The target was an archaeal DUF4258 domain-containing protein.

Target sequence: MKIIFTEHAEKQIRERKIEKRLIEETIKYADKTRKAGKNKYYVCKKVNGFSIEVVYIRENYIKVITVYPV

Starting binder: HEEEEDEEDEYLLHIIETYEYYAGYTARQIKSNGSINKKELARRIRSYINDLEYLAKAIKKRPGKRSKEFRREIKEAIDEFKELLREVERLSQ

Structure prediction before any mutation:
Amino acid sequence: MKIIFTEHAEKQIRERKIEKRLIEETIKYADKTRKAGKNKYYVCKKVNGFSIEVVYIRENYIKVITVYPV
Amino acid sequence: HEEEEDEEDEYLLHIIETYEYYAGYTARQIKSNGSINKKELARRIRSYINDLEYLAKAIKKRPGKRSKEFRREIKEAIDEFKELLREVERLSQ
């Protein structure tokens, strides 16, 4: 499955020094998932006492919209 | 006709909708009046505002078909987050 990032998400990743691998793991193995509309997902995962939330759109690929520590 | 430009507008709509969701969620967290870490919540709100201000400037530099509409929606979201931030800071004494 192909995962790509918006320019907005890339800026967030760079500024917050979040590894893209962690984002991919959060999408694949989310602890909590919330669906908004048809193909938009809010996912959260706790890793090593650290949590992130990823928001993405799923079509033929996944496009990451935002990434935030929570 | 202009598929590339319409695709960028589509993702801008998704970004704006995401921050509108964050505003609603944040308002609910404030109203819950539970054991929420208000310093952490304030920090998150400031981060949202900063990201939205940056996005509005980027749109202004490279305007598209709906740039005025998007900038107005972003400003409304920023104003809402500023109100939420004032509320959180008032509660954090």

None of these binders was made or assayed, and all structures and binding effects are predictions.

The first step, Y19F, altered a tyrosine in the binder's first helix that hydrogen-bonded to target H8, Q12 and Y68 and lay against H8 and Y68. The replacement appeared inconsequential for predicted binding, and the starting design remained the template. F19 lost the hydrogen bonds but still met Y68, suggesting that the ring mattered more than its hydroxyl.

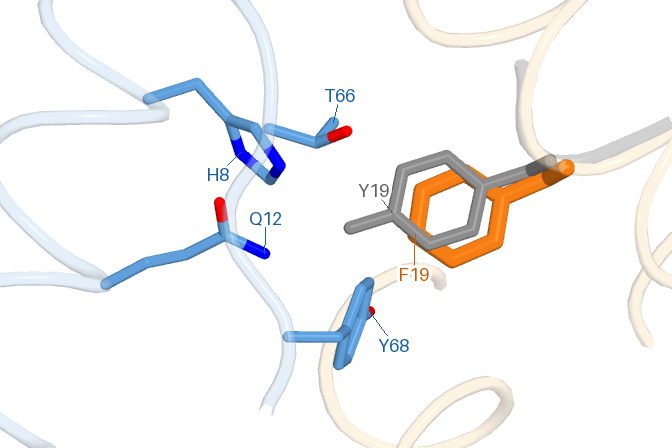
Y19F with target H8, Q12, T66 and Y68; in the close-ups the old side chain is gray, the new one orange and target residues blue. Dashes in these pictures mark polar contacts in a single prediction; some don't hold up in repeat predictions, and the text doesn't count them.

E17D shortened a first-helix glutamate that only grazed target K40 and Y42. Computed binding strength seemed far lower than for the template. The variant had no reliable bound arrangement, and such faint original contacts did not account for the loss.

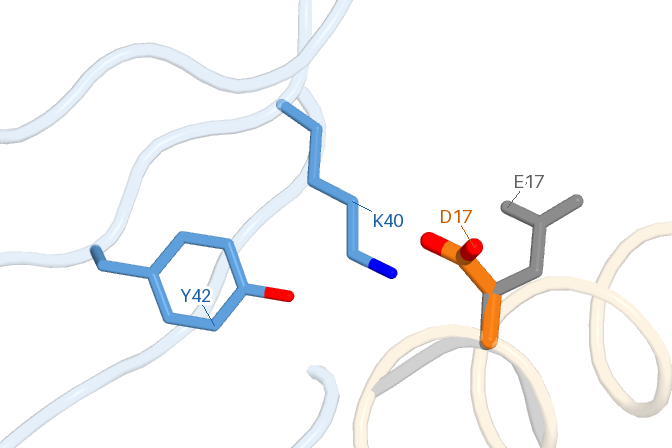
E17D, overlaid on the template's pose, with target K40 and Y42.

H14N/D51E involved both helices. Binder H14 had a backbone hydrogen bond with target K40 and touched I57; binder D51 hydrogen-bonded to target Q12 and Y68, formed a salt bridge with R16 and sat near the like-charged E15. Predicted affinity decreased sharply. No convincing complex emerged, and either the lost ring or the longer acid could have been responsible.

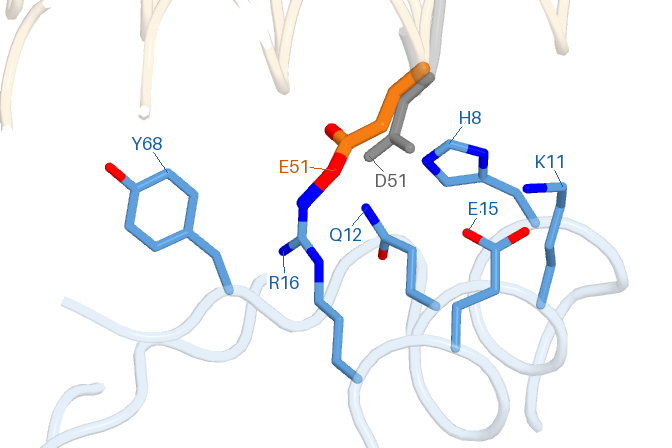
D51E with target K11, Q12, E15, R16 and Y68.

E17K reversed the charge of the glutamate at the edge of target K40 and Y42. When it was introduced into the template, modelled binding was weakened. The binder's placement became uncertain, possibly through repulsion from K40, although charge could not explain the earlier aspartate result.

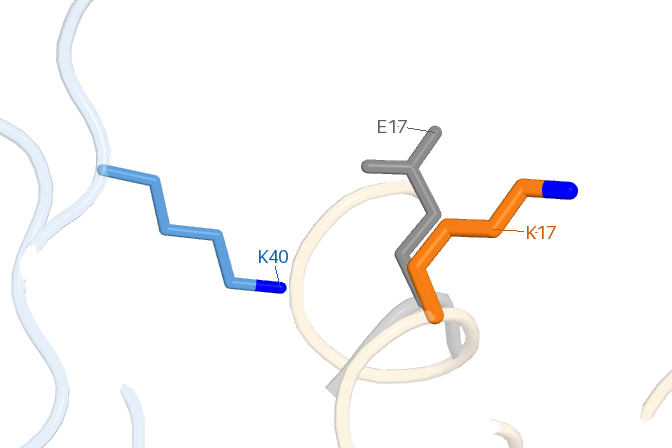
E17K with target K40.

Y11K/L55N replaced a first-helix tyrosine that hydrogen-bonded to target Y61 and rested on K63, and a second-helix leucine that brushed target H8. The binder was predicted to hold on much more loosely than the template, and no dependable pose was found. A lysine near target K63 may have been repelled, or asparagine may have unsettled the helix.

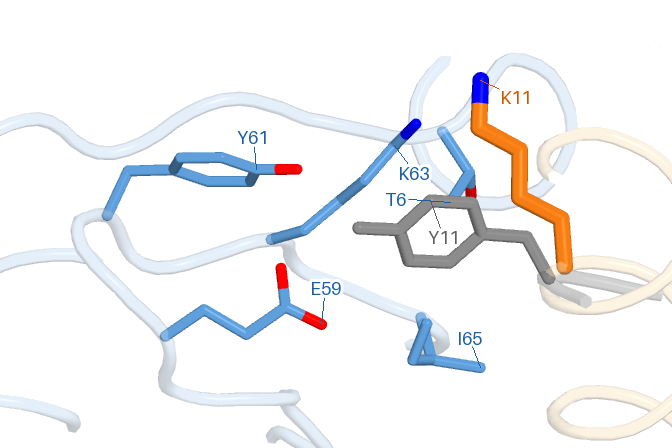
Y11K, overlaid on the template's pose, with target T6, Y61, K63 and I65.

The next change was T18I, at a first-helix threonine that hydrogen-bonded to target K40 and touched Y42 and V55. The predicted outcome was a large improvement, and the variant became the template. I18 gave up the hydrogen bond but nestled among target K40, Y42, V55, I65 and T66, while binder Y11 shifted toward T6 and I65. The larger, nonpolar side chain probably filled this mostly hydrophobic patch of the target's strands better.

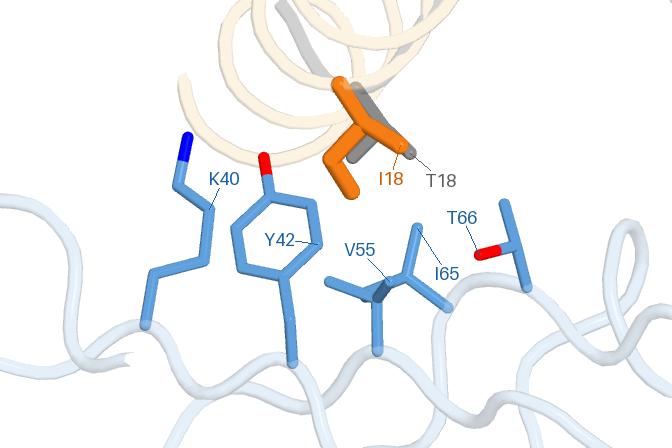
T18I with target K40, Y42, V55, I65 and T66.

I15Q/Y48D exchanged a first-helix isoleucine lying against target H8 and I65, and a second-helix tyrosine lying against target Y68. The pair appeared highly detrimental to computed binding. The complex was left poorly defined, plausibly because polar groups had replaced packing surfaces, though the two effects could not be separated.

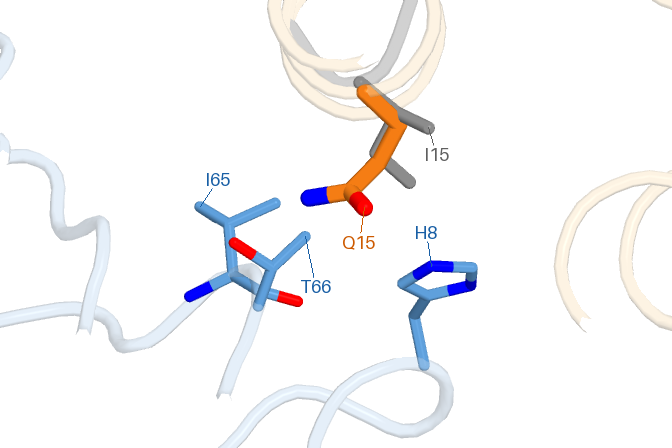
I15Q, overlaid on the template's pose, with target H8, I65 and T66.

I18S/D51F altered the newly placed isoleucine on the hydrophobic patch and the aspartate, which now paired with target K11 as well as R16, Q12 and Y68. Predicted binding strength fell far below the template's, with no trustworthy pose. Serine may have left a cavity, and phenylalanine could supply neither salt bridges nor side-chain hydrogen bonds.

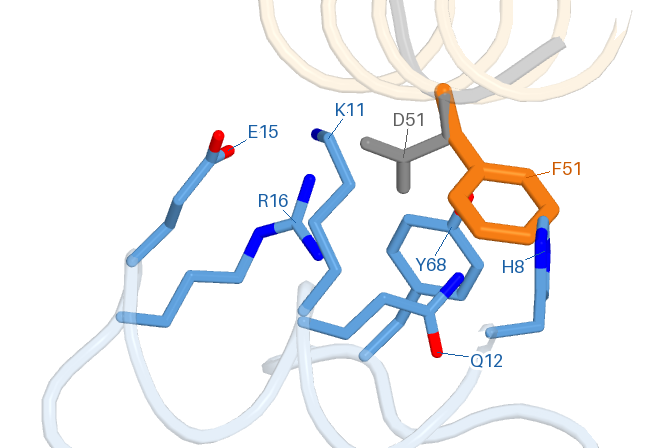
D51F, overlaid on the template's pose, with target K11, Q12, R16 and Y68.

N33K changed a binder loop residue that had no lasting contact with the target. Affinity was expected to stay put, and the template was retained. The lysine found no steady partner either, consistent with a position outside the interface.

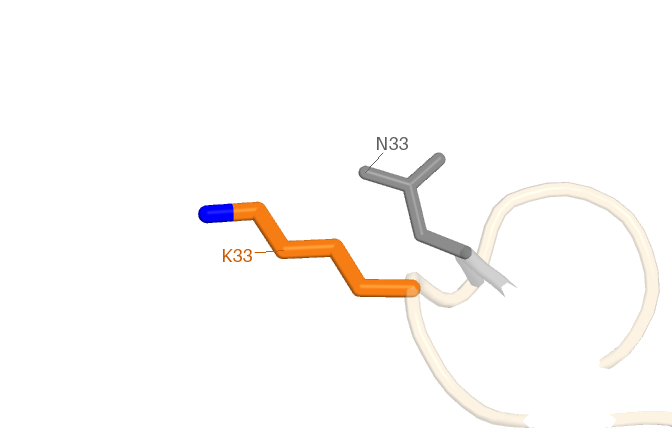
N33K, with no target residue near enough to be drawn.

Y21Q/Y54A removed a first-helix ring resting on target R34 and Y42 and a second-helix ring resting on target K11. With both introduced, modelled binding was greatly weakened, and the binder could not be placed with confidence. Tyrosine offers a broad face to the long side chains of arginine and lysine, and losing either face may have been costly.

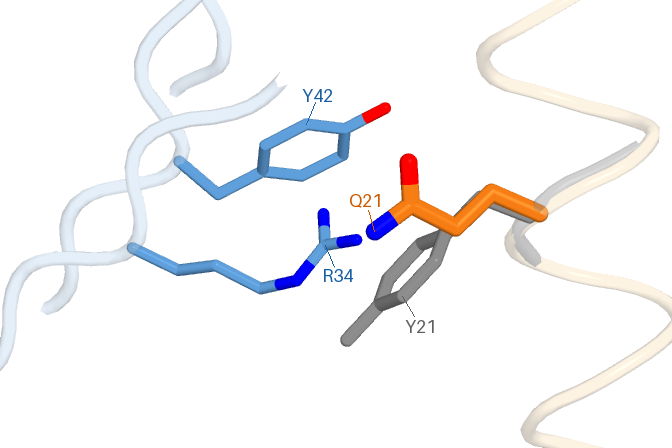
Y21Q, overlaid on the template's pose, with target R34 and Y42.

Y19Q/E40N combined replacement of the tyrosine contacting target H8, Q12, T66 and Y68 with that of a second-helix glutamate lacking a regular partner. The binder's predicted hold was much looser than the template's, and its position was unresolved. Given the tolerance for phenylalanine, loss of the ring at 19 was the likelier cause, but E40N was never tried alone.

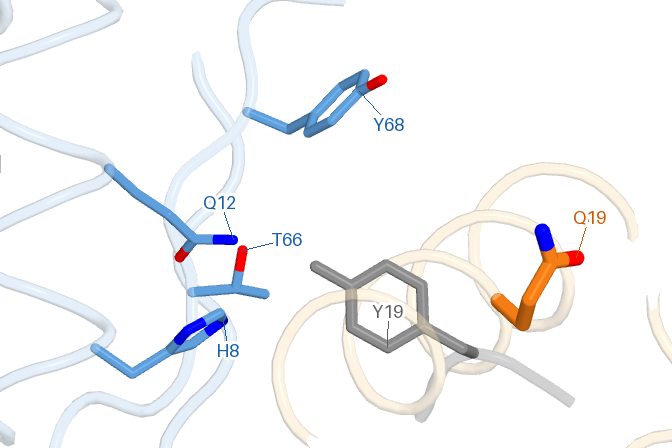
Y19Q with target H8, Q12, T66 and Y68.

A single change followed, Y11D, where the binder's tyrosine lay on target T6 and I65 and hydrogen-bonded to the backbone of H8. The computed outcome was a decline. D11 formed a salt bridge with target K63, which apparently did not repay the lost ring contacts; binder D51 also lost its bridge to target K11.

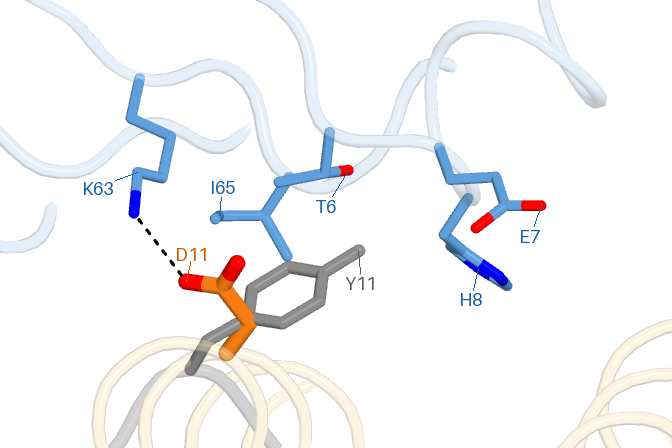
Y11D with target T6, H8, K63 and I65.

D51Y replaced only the binder aspartate that engaged target K11, Q12, R16 and Y68. It appeared severely detrimental to predicted binding and yielded no credible complex. Together with the glutamate and phenylalanine variants, this suggested that the site called for a compact acid, able to meet two positive charges without crowding its neighbors.

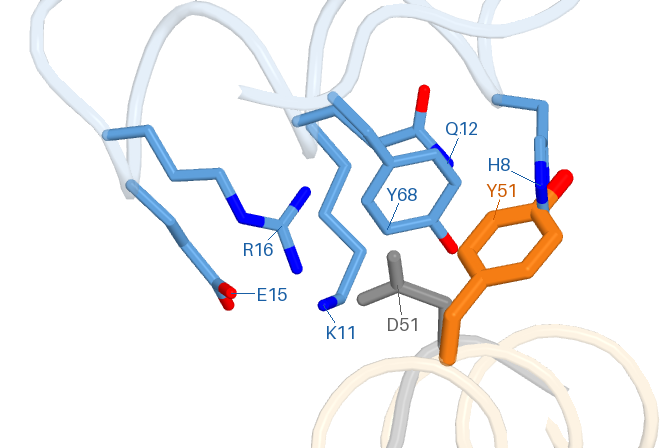
D51Y, overlaid on the template's pose, with target K11, Q12, R16 and Y68.

Y11R returned to the binder tyrosine beside target T6, H8 and I65. Modelled binding strength seemed far lower than for the template, and no pose stood out. As with the lysine variant, a positive charge near target K63 may have added repulsion to the loss of the ring.

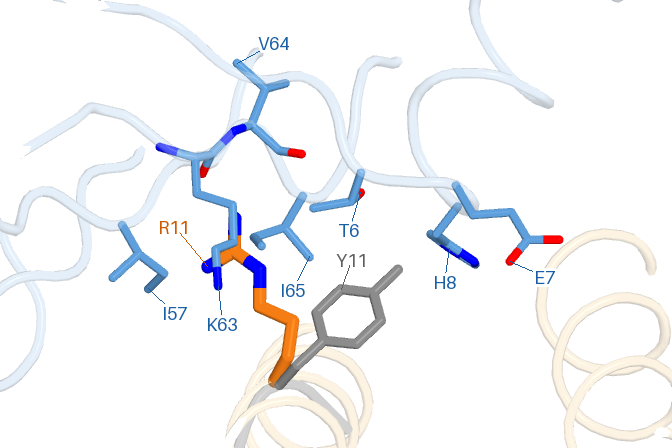
Y11R, overlaid on the template's pose, with target T6, H8, K63 and I65.

S47L enlarged a second-helix serine that scarcely reached target R16 and Y68. Predicted affinity increased, and this variant became the template. L47 settled against target R16, Y68 and P69, and binder R62 gained a salt bridge with target E7. Leucine, which also suits a helix, probably covered nonpolar surface that serine had left exposed.

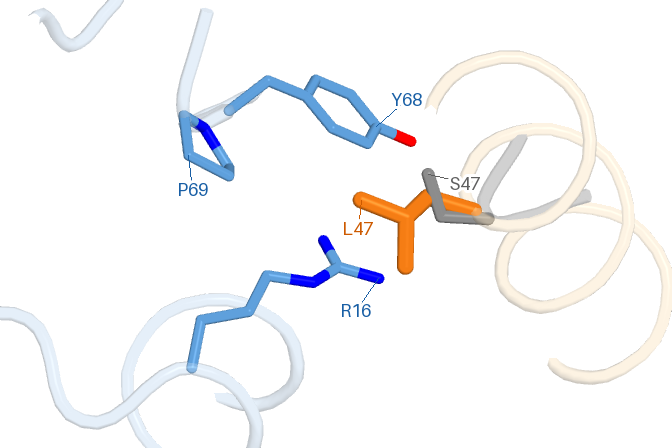
S47L with target R16, Y68 and P69.

Y48F removed the hydroxyl from the binder ring lying against target Y68. Once it was introduced, computed binding was greatly weakened. F48 still met Y68, although contacts elsewhere were lost, including the bridge from binder D51 to target K11. The local contacts did not explain so large an effect.

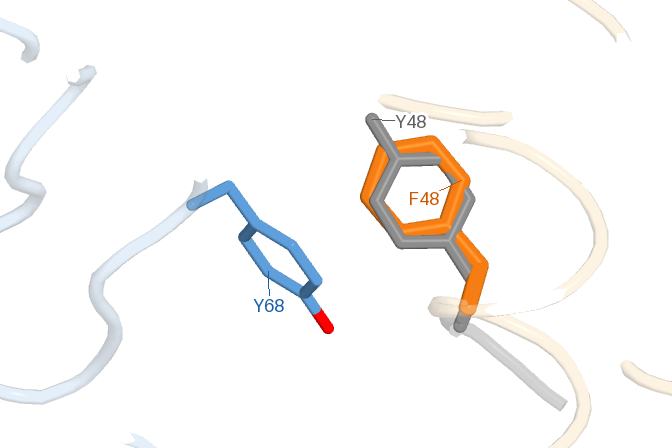
Y48F with target Y68.

Y19K/L47N changed two binder residues around target Y68: the tyrosine that also met H8, Q12 and T66, and the leucine that also met R16 and P69. The binder was expected to hold on far more loosely than the template, and no well-defined complex remained. Stripping nonpolar cover from Y68 was a plausible cause, with each replacement's share unknown.

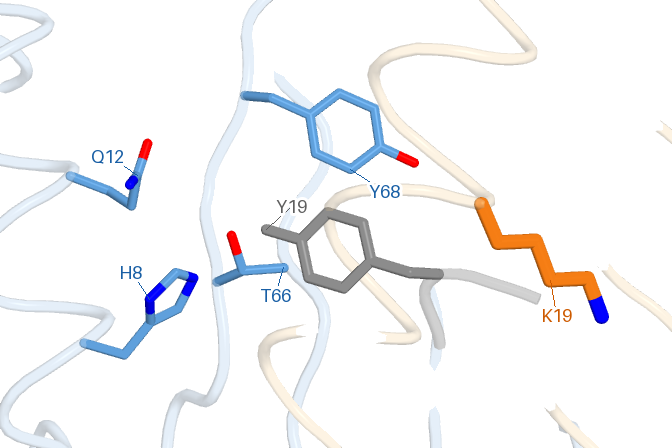
Y19K with target H8, Q12, T66 and Y68.

Another pair, I15L/Y48E, altered the isoleucine against target H8 and I65 and the tyrosine against target Y68. The predicted outcome was a steep decline. L15 kept both partners, and E48 touched Y68 and added a salt bridge with target R16, but binder I18 lost target Y42 and binder Y19 lost T66. Either replacement may have disturbed the central packing by more than a salt bridge could offset.

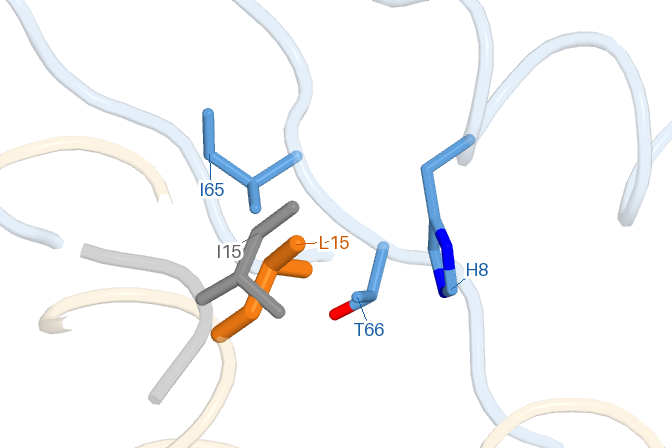
I15L with target H8, I65 and T66.

Y11D/Y25R replaced two first-helix tyrosines, one against target T6, H8 and I65, the other without a consistent contact. The combination appeared beneficial to predicted binding and was carried forward. D11 touched target T6 and formed a salt bridge with K63, as did binder E7, while R25 paired with target E53. Because Y11D alone had been unfavorable, R25 may have supplied the gain, but it was not isolated and the template had since acquired L47.

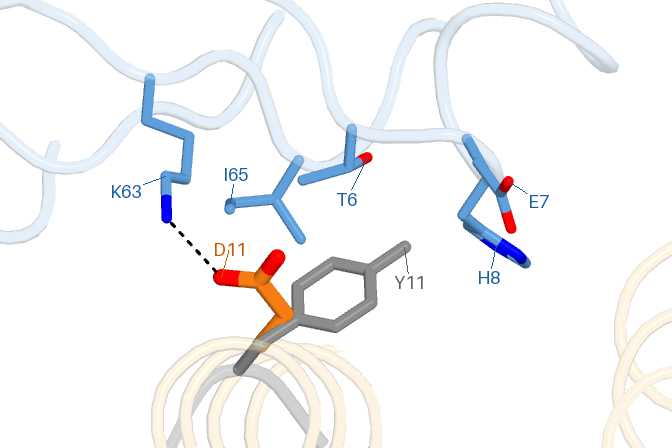
Y11D with target T6, H8, K63 and I65.

This design, carrying Y11D/T18I/Y25R/S47L, was the best overall. It was predicted to bind far better than the starting binder, through a confidently modelled interface.

Final binder: HEEEEDEEDEDLLHIIEIYEYYAGRTARQIKSNGSINKKELARRIRLYINDLEYLAKAIKKRPGKRSKEFRREIKEAIDEFKELLREVERLSQ

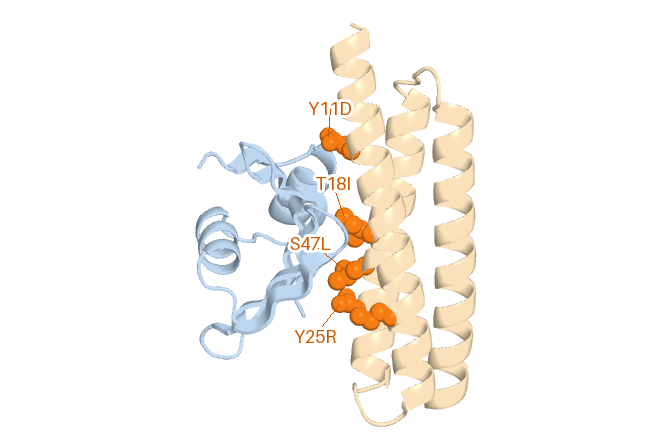
The final complex, with the target pale blue, the binder pale orange and the side chains that differ from the start as orange spheres.

The predictions favored a binder with nonpolar side chains on two target surfaces: isoleucine at binder position 18 on the patch around Y42, V55 and I65, and leucine at 47 against R16, Y68 and P69. Around target Y68 they also favored an aromatic ring at binder 19, where the hydroxyl seemed dispensable, and tyrosine itself at 48. Binder H14, I15, Y21 and Y54 supplied further packing and seemed best retained, although they were changed only in pairs.

Among charged residues, the predictions favored aspartate at binder 51, facing target K11 and R16, and glutamate at 17, which ended up paired with target K40. Arginine at 25 opposite target E53 and aspartate at 11 opposite target K63 were favored as a combination. The predictions argued against positive charges at 11 and 17, a shorter acid at 17, bulky rings at 51, and trading established packing for polar groups on the strength of a new salt bridge alone.